Sequence Variants of a Nanobody Modelled Against PTS Sugar Transporter Subunit IIA

The target was PTS sugar transporter subunit IIA from an unclassified Luteococcus.

Target sequence: MSTVQAPVAGTVRALPGVSDPVFAAEMVGSGAAVEPRPEKQQVTSPMDGTLVKVLPHAFIVHDGTAGVLVHIGINTVTLRGEGFDVLVEEKQQVTAGQPVVGWEPQVAVDHEMDTVVLVCQMETAPGAITPEGVDTEVEQGDPLFTTV

Starting nanobody, numbered sequentially along the chain: QVQLVESGGGLVQAGGSLRLSCAASGRTDSLWYMGWFRQAPGKEREFVAAIMTVFGSTYYADSVKGRFTISRDNAKNTVYLQMNSLKPEDTAVYYCAASESVTGIVRYVSGYDYWGQGTQVTVSS

Modelled complex:
């Protein structure tokens, strides 16, 4: 079991309230969301592990037993990397808190996209994870949940 | 862009086996799911099987569970469909499909961004 840390600062939300129905139904996995602050920032790894997938808008870190997806915004795959600056290489080892992607949220806002950051443990059933501090503020690196 | 090329279709007797291949090329690192659909004449394209490119989780239509197995060779960017215990109702054009969306609903055509041209499978009684 690993502590999953906030990859961005902001307001913690439960997944069922997010605007994408697949994430809201926890079909990608159970976890939490963070409504980020609006400024240019770096999105960090939520735990120690191996980056098994890295895209401009999303990455997966795997600690040997659990894979955690960080997905930056909703529909942001359609930006084709605009607003994102990948700082790492796929299969690289990372530690919790290490910067993974530089991000300008205004690009998503200009395209009328939701900027919420989704943090899901993949291959988990809906409701498997109870996030910490729903509707409260977190700083980057604060605990969000524990892997199951 | 991703290009998908199917191979391995053909004529087989009922009860026989066939293995389909789908080779992916282009920006394959952006794919989250690859899968197979099939379409019999006069029918809509229907889901057969899918595999997640990262963890290898597999999904099957009820009509093929226990008979078909989807697998992936990451080194070759190739997805396979092993079809055993074939029945005449498995006769169709089989299409390979791939999705760049982690939220793609693997069982629906609309969840997939790229398609192959198809390979014919014919199962004789």
């Amino acid at each position: 079991m690993s502590t999953v840390q906030a990859p961005v600062a902001g307001t913690v939300r439960a997944l069922p309230g997010v605007s994408d129905p697949v994430f809201a139904a926890e079909m990608v996995g159970s976890g939490a969301a963070v409504e980020p602050r609006p400024e240019k920032q770096q999105v960090t790894s939520p735990m120690d592990g191996t980056l098994v997938k890295v895209l401009p808008h999303a990455f997966i870190v795997h600690d040997g037993t659990a894979g955690v997806l960080v997905h930056i915004g909703i529909n942001t795959v359609t930006l084709r990397g605009e607003g994102f600056d990948v700082l790492v290489e796929e299969k690289q080892q990372v530690t919790a808190g290490q910067p993974v992607v530089g991000w300008e949220p205004q690009v998503a806002v200009d395209h009328e996209m939701d900027t919420v950051v989704l943090v899901c443990q993949m291959e988990t059933a809906p409701g498997a994870i109870t996030p910490e501090g729903v509707d409260t503020e977190v700083e980057q690196g604060d605990p969000l949940f524990t892997t199951v | 862009q991703v290009q998908l090329v199917e191979s391995g279709g053909g004529l087989v007797q009922a009860g026989g086996s066939l293995r389909l291949s789908c080779a992916a090329s282009g920006r394959t690192d952006s794919l989250w799911y690859m899968g197979w659909f099939r379409q019999a004449p006069g029918k809509e394209r229907e889901f057969v099987a899918a595999i997640m490119t990262v963890f290898g989780s597999t999904y099957y239509a009820d009509s093929v569970k226990g008979r078909f197995t989807i697998s992936r060779d990451n080194a070759k960017n190739t997805v396979y469909l092993q079809m055993n215990s074939l029945k005449p109702e498995d006769t169709a054009v089989y299409y390979c499909a791939a999705s760049e969306s982690v939220t793609g609903i693997v069982r629906y055509v609309s969840g997939y961004d790229y398609w192959g041209q198809g390979t014919q499978v014919t199962v004789s009684s």

All structures and changes in binding described here were predicted by computation, and none was measured.

1. Following T103N in CDR3, the binder was predicted to bind the target more tightly. Thr103 had rested against the target's helical residues Val22 and Phe23. Asn103 kept that packing and added a hydrogen bond to Asp20 in the adjoining target loop. An amide can donate a hydrogen bond to a carboxylate, and probably suited this boundary between acidic and nonpolar surface. The variant became the template, the design on which further swaps were made.

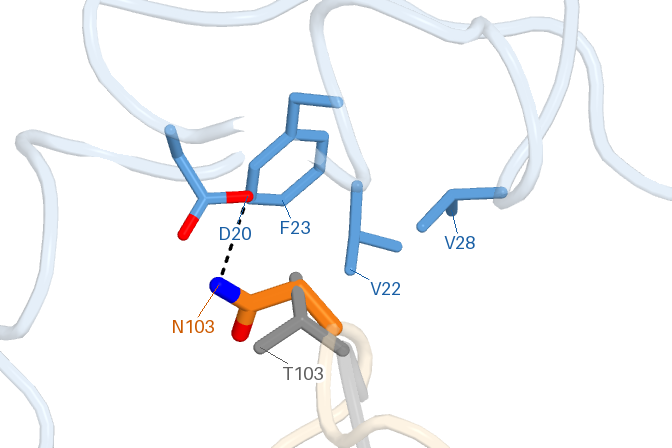
T103N beside target Asp20, Val22 and Phe23, with the old side chain in gray, the new one in orange and target residues in blue. Dashes in these pictures mark polar contacts in a single prediction; a bond that most other predictions lack is treated as absent in the text.

2. Bearing the S30W swap in CDR1, the binder was predicted to bind more strongly. Ser30 had only grazed the target's Leu55, whereas Trp30 lay against Leu55, Pro56, His57, Val77 and Arg80. The broad indole ring presumably covered surface that serine was too small to reach, offering a flat face to both nonpolar side chains and those of histidine and arginine. Trp30 joined Asn103 in the template.

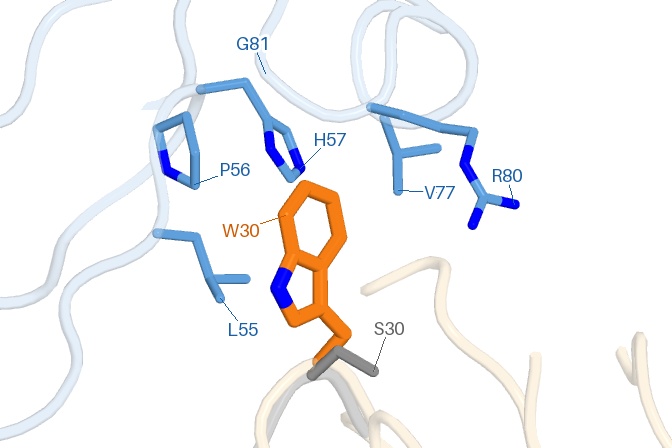
S30W with target Leu55, Pro56, His57, Val77 and Arg80.

3. E100D in CDR3 weakened predicted binding. Glu100 and Asp100 each made only marginal contact with the target's Val77, so the contacts did not explain the loss. The swap preserved the negative charge while shortening the side chain by a methylene group, which suggested that length mattered here. The template retained Glu100.

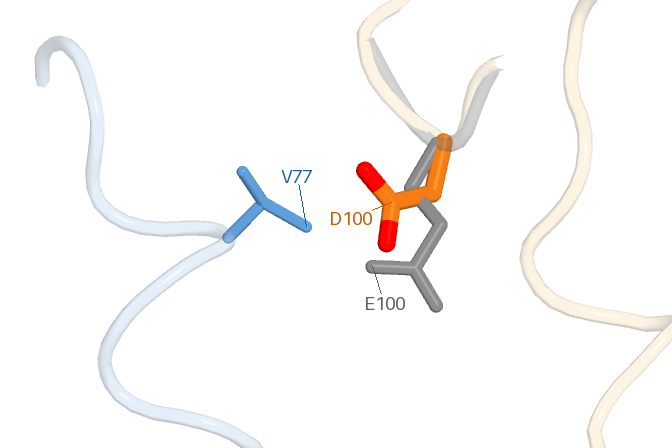
E100D near target Val77.

4. Following M52L in CDR2 and G104A in CDR3, the binder was expected to bind more tightly. Met52 had packed against the target's Met122, which Leu52 merely brushed, and neither glycine nor alanine at position 104 made lasting contact. Elsewhere, the binder's Trp32 gained contact with target Leu69. The benefit may have been indirect, since leucine has fewer rotatable bonds than methionine and alanine restricts the backbone more than glycine. Neither swap could be credited alone, and both were carried forward.

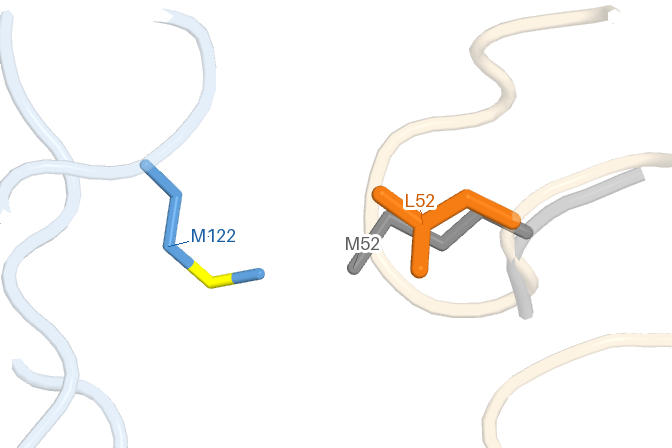
M52L near target Met122.

5. Bearing N103W, the binder was predicted to bind far less strongly. Trp103 lay against the target's Asp20, Val22 and Phe23, but the hydrogen bond to Asp20 disappeared, and the binder's Phe55 lost contact with target Glu123. A bulky ring probably fitted poorly where a compact amide had satisfied the carboxylate, and may have displaced other parts of the interface. Asn103 was retained.

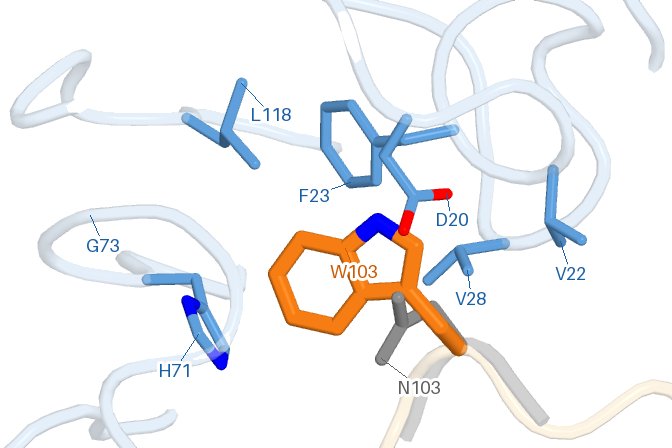
N103W with target Asp20, Val22, Phe23 and neighbouring residues.

6. S57R in CDR2 left predicted binding about the same. Ser57 had formed a hydrogen bond with the target's Glu123. Arg57, despite its complementary charge, scarcely reached that residue and formed no salt bridge. In CDR3, Val102 gained packing against target Phe23, and Asn103 against Asp20. Either these contacts offset the lost bond or the bond had contributed little. The template kept Ser57.

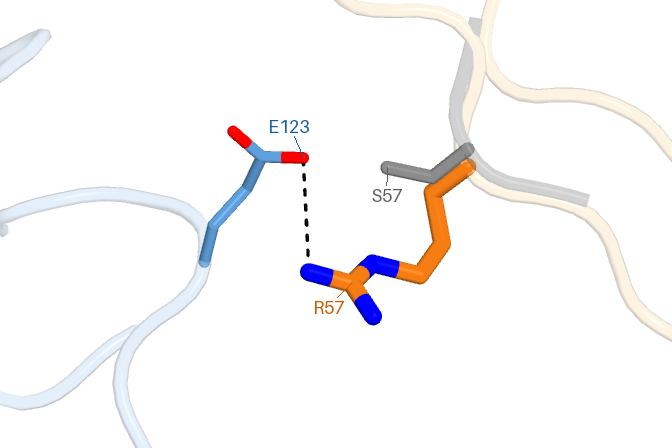
S57R near target Glu123.

7. Following Y114F in CDR3, the binder was expected to bind about as tightly as the template. Tyr114 had made glancing contact with the target's Arg80, and Phe114, lacking the hydroxyl, had no persistent contact with the target. The hydroxyl therefore appeared to contribute little at this edge of the interface. The swap was not adopted.

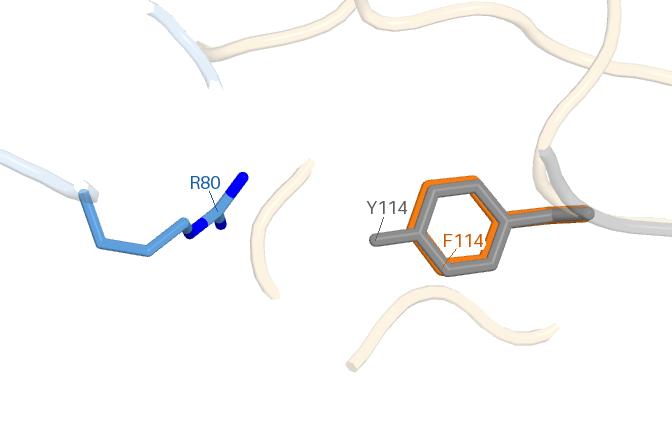
Y114F near target Arg80.

8. Bearing L52V in CDR2, the binder was predicted to bind less strongly. The faint contact between Leu52 and the target's Met122 was absent with Val52, and the binder's Phe55 also lost its packing against target His62. Valine is shorter than leucine and branches closer to the backbone, so it may have supported the surrounding loop less well. Leu52 stayed in the template.

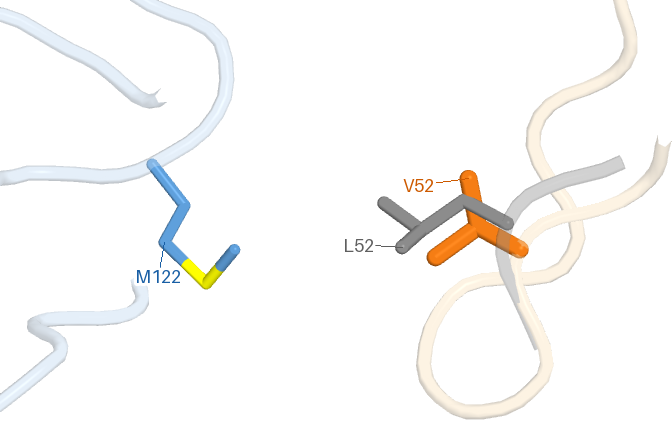
L52V near target Met122.

9. L52Y also weakened predicted binding. Although larger than leucine, Tyr52 made no sustained contact with the target and gave up the light touch on its Met122. So small a change in contacts hardly explained the result. With both a smaller and a larger residue faring worse, the binder's position 52 seemed to depend on a close fit in shape. Leucine was again retained.

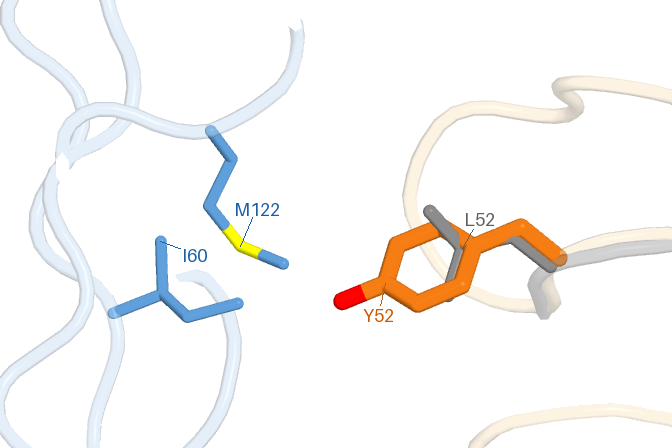
L52Y near target Ile60 and Met122.

10. Following V102I and N103I in CDR3, the binder was predicted to bind less tightly. Val102 had packed against the target's Leu69, whereas Ile102 met Val28 instead, and the binder's Trp32 lost Leu69 as well. Ile103 lay against target Asp20, Val22 and Phe23 but could not form a side-chain hydrogen bond. The loss of the Asp20 bond echoed N103W, although the vacated Leu69 surface was an equally plausible cause. Neither swap was kept.

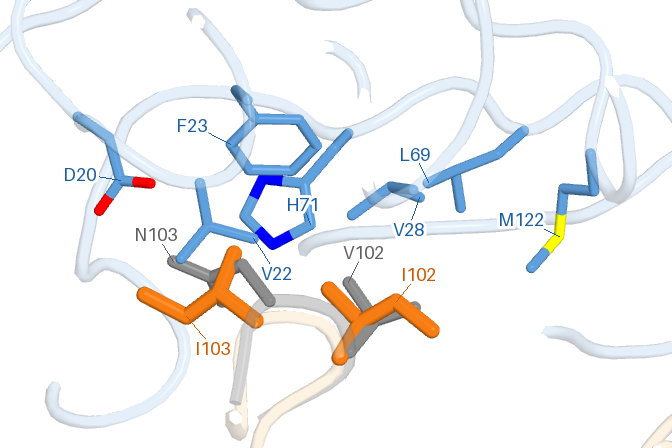
V102I and N103I with target Asp20, Val22, Phe23, Val28 and Leu69.

11. Bearing R27S in CDR1 and F55S in CDR2, the binder was expected to bind with roughly unchanged strength. Arg27 had sat close to the like-charged target Arg80, which Ser27 only skimmed. Phe55 had covered the target's Val52, Ile60, His62, Met122 and Glu123. Ser55 exchanged that packing for a hydrogen bond to Glu123, against which the binder's Leu52 now also rested. The new contacts and relief of repulsion may have compensated for the missing ring, but the effects could not be separated. The template was unchanged.

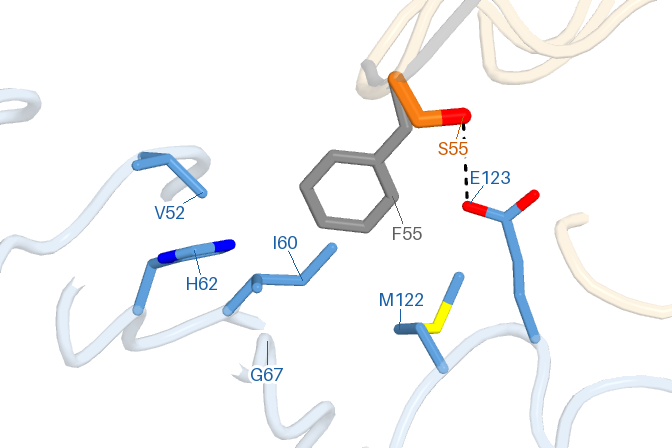
F55S with target Val52, Ile60, His62, Met122 and Glu123.

12. I105F in CDR3 had little effect on predicted binding. Ile105 had packed against the target's Val22. Phe105 kept this contact and extended to Pro21, while the binder's Asn103 gained packing against target Asp20. Either hydrophobic side chain seemed adequate to cover Val22, with the additional surface bringing no evident benefit. Ile105 remained.

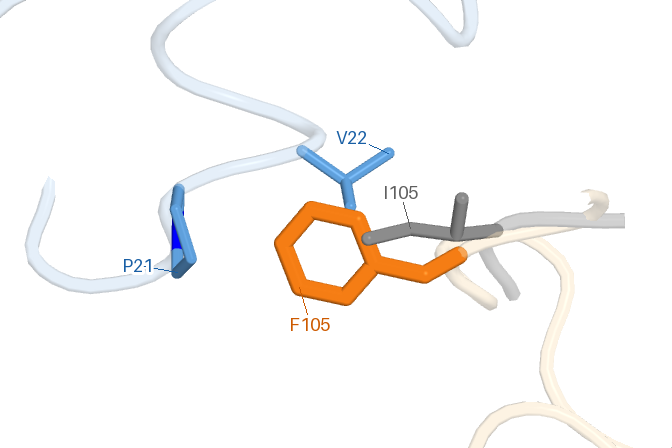
I105F beside target Pro21 and Val22.

13. Following F55W in CDR2, the binder was expected to bind about as tightly as the template. Trp55 kept the contacts with target Ile60, His62, Met122 and Glu123, traded Val52 for Gly67, and formed a hydrogen bond to Glu123. The binder's Val54 took up the contact with target Val52, while Val102 and Ile105 reached target Met122 and Met27, respectively. The site evidently accommodated a larger ring, but the richer contacts brought no predicted gain. Phe55 was kept.

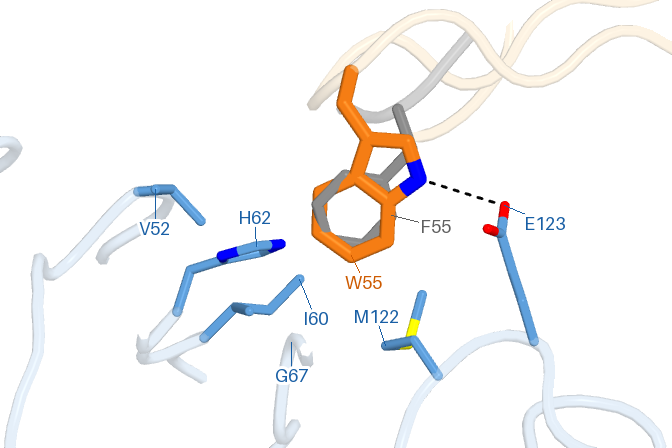
F55W with target Val52, Ile60, His62, Gly67, Met122 and Glu123.

14. Bearing Y114D in CDR3, the binder was predicted to bind with much the same strength. Asp114 might have paired with the target's Arg80, which Tyr114 had grazed, but it made no lasting contact. The binder's Arg27 packed against Arg80 instead. Together with Y114F, this suggested that position 114 was too peripheral for its chemistry to matter much. The template kept tyrosine.

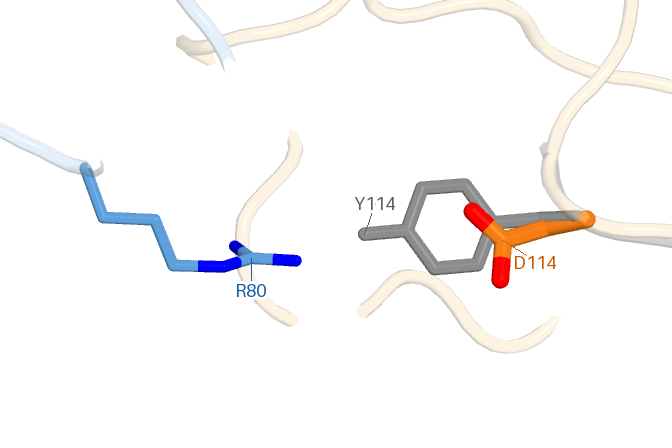
Y114D near target Arg80.

15. R27D in CDR1 left predicted binding essentially unchanged. The swap removed a positive charge from beside the target's Arg80, yet Asp27 made only slight contact with that residue and no salt bridge. Elsewhere, the binder's Val102 gained contact with target Phe23. Because reversing the charge did not help, the repulsion had probably been weak, and its relief was unlikely to have done much in variant 11. Arg27 was retained.

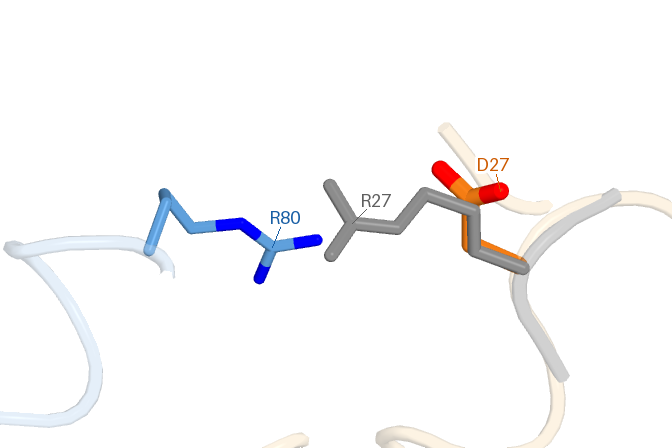
R27D near target Arg80.

16. Following E100M in CDR3, the binder was expected to bind about as tightly as before. In the current template, Glu100 formed a salt bridge with the target's Arg80. Met100 lost it and only brushed Val77. The bridge thus seemed to add little, perhaps because the cost of stripping water from the charges offset their attraction. That methionine was tolerated where aspartate had not been, on an earlier template, again pointed to length over charge. Glu100 stayed.

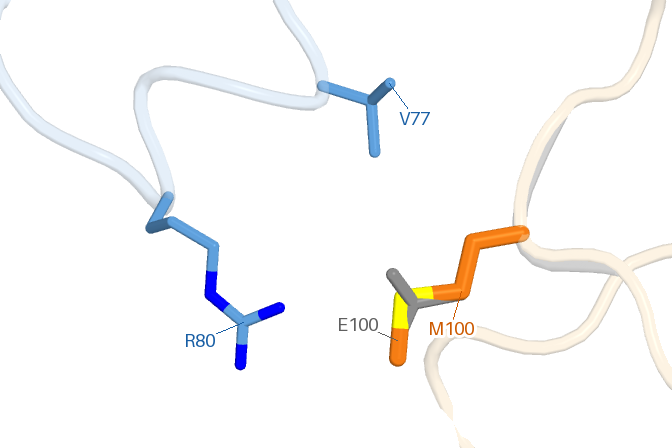
E100M near target Val77 and Arg80.

17. Bearing F55Y in CDR2 and V102T in CDR3, the binder was predicted to bind far less strongly. Tyr55 formed hydrogen bonds to the target's His62 and the backbone of Gly67, and stayed against Met122 and Glu123, but left Val52 and Ile60. Thr102 left target Leu69 to lie against His71 and form a hydrogen bond with it. The binder's Leu31 also lost its backbone hydrogen bond to target Lys53. The added hydroxyls may have drawn the binder away from its nonpolar contacts. Tolerance of serine and tryptophan at position 55 cast some suspicion on Thr102, but neither swap was tested alone. Both were discarded.

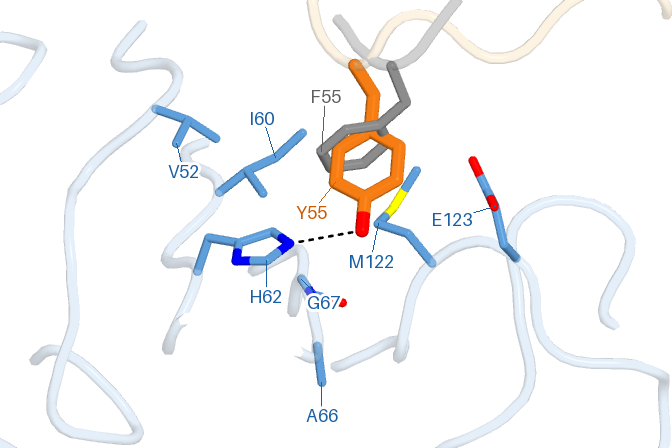
F55Y with target Val52, Ile60, His62, Gly67, Met122 and Glu123.

The best design overall was variant 4, which carried S30W, M52L, T103N and G104A. It was predicted to bind far more strongly than the starting nanobody, and its interface was modelled with confidence.

Final sequence: QVQLVESGGGLVQAGGSLRLSCAASGRTDWLWYMGWFRQAPGKEREFVAAILTVFGSTYYADSVKGRFTISRDNAKNTVYLQMNSLKPEDTAVYYCAASESVNAIVRYVSGYDYWGQGTQVTVSS

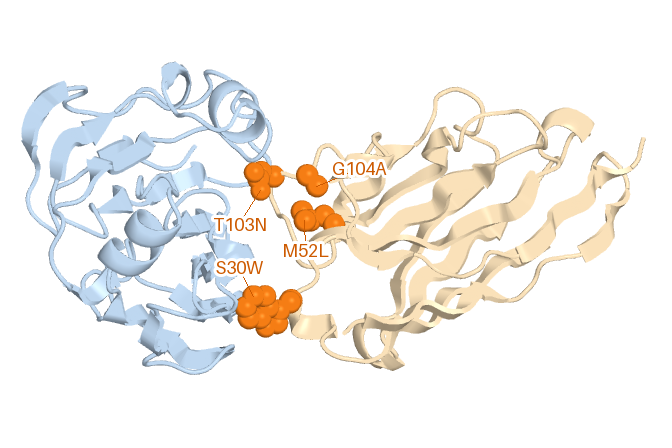
The final complex, with the target in pale blue, the binder in pale orange and side chains that differ from the start as orange spheres.

Taken together, the predictions favored a large aromatic residue at binder position 30, covering the target's Leu55, Pro56, His57, Val77 and Arg80, and a compact hydrogen-bond donor at position 103, engaging Asp20 while resting on Val22 and Phe23. The favored design also met the target's strands with nonpolar side chains: Trp32 against Lys53, Leu55, Ile60 and Leu69, Val54 against Lys53 and Ile60, and Val102 against Leu69. Backbone hydrogen bonds linked binder Asp29 and Leu31 to target Lys53. Of these strand contacts, only that of Val102 was probed by a direct swap.

Leucine was preferred at binder position 52, adopted together with alanine at 104, and a long side chain at 100. Position 55 accepted phenylalanine or tryptophan over target Ile60, His62 and Met122, and even serine alongside R27S, while position 105 accepted either hydrophobic residue tried against target Val22. Charge complementarity with target Arg80 or Glu123, introduced at positions 27, 57 or 114, brought no predicted advantage. The predictions argued against tryptophan at 103, valine or tyrosine at 52, aspartate at 100, and the paired swaps that moved position 102 off the target's Leu69, even when new hydrogen bonds formed in exchange.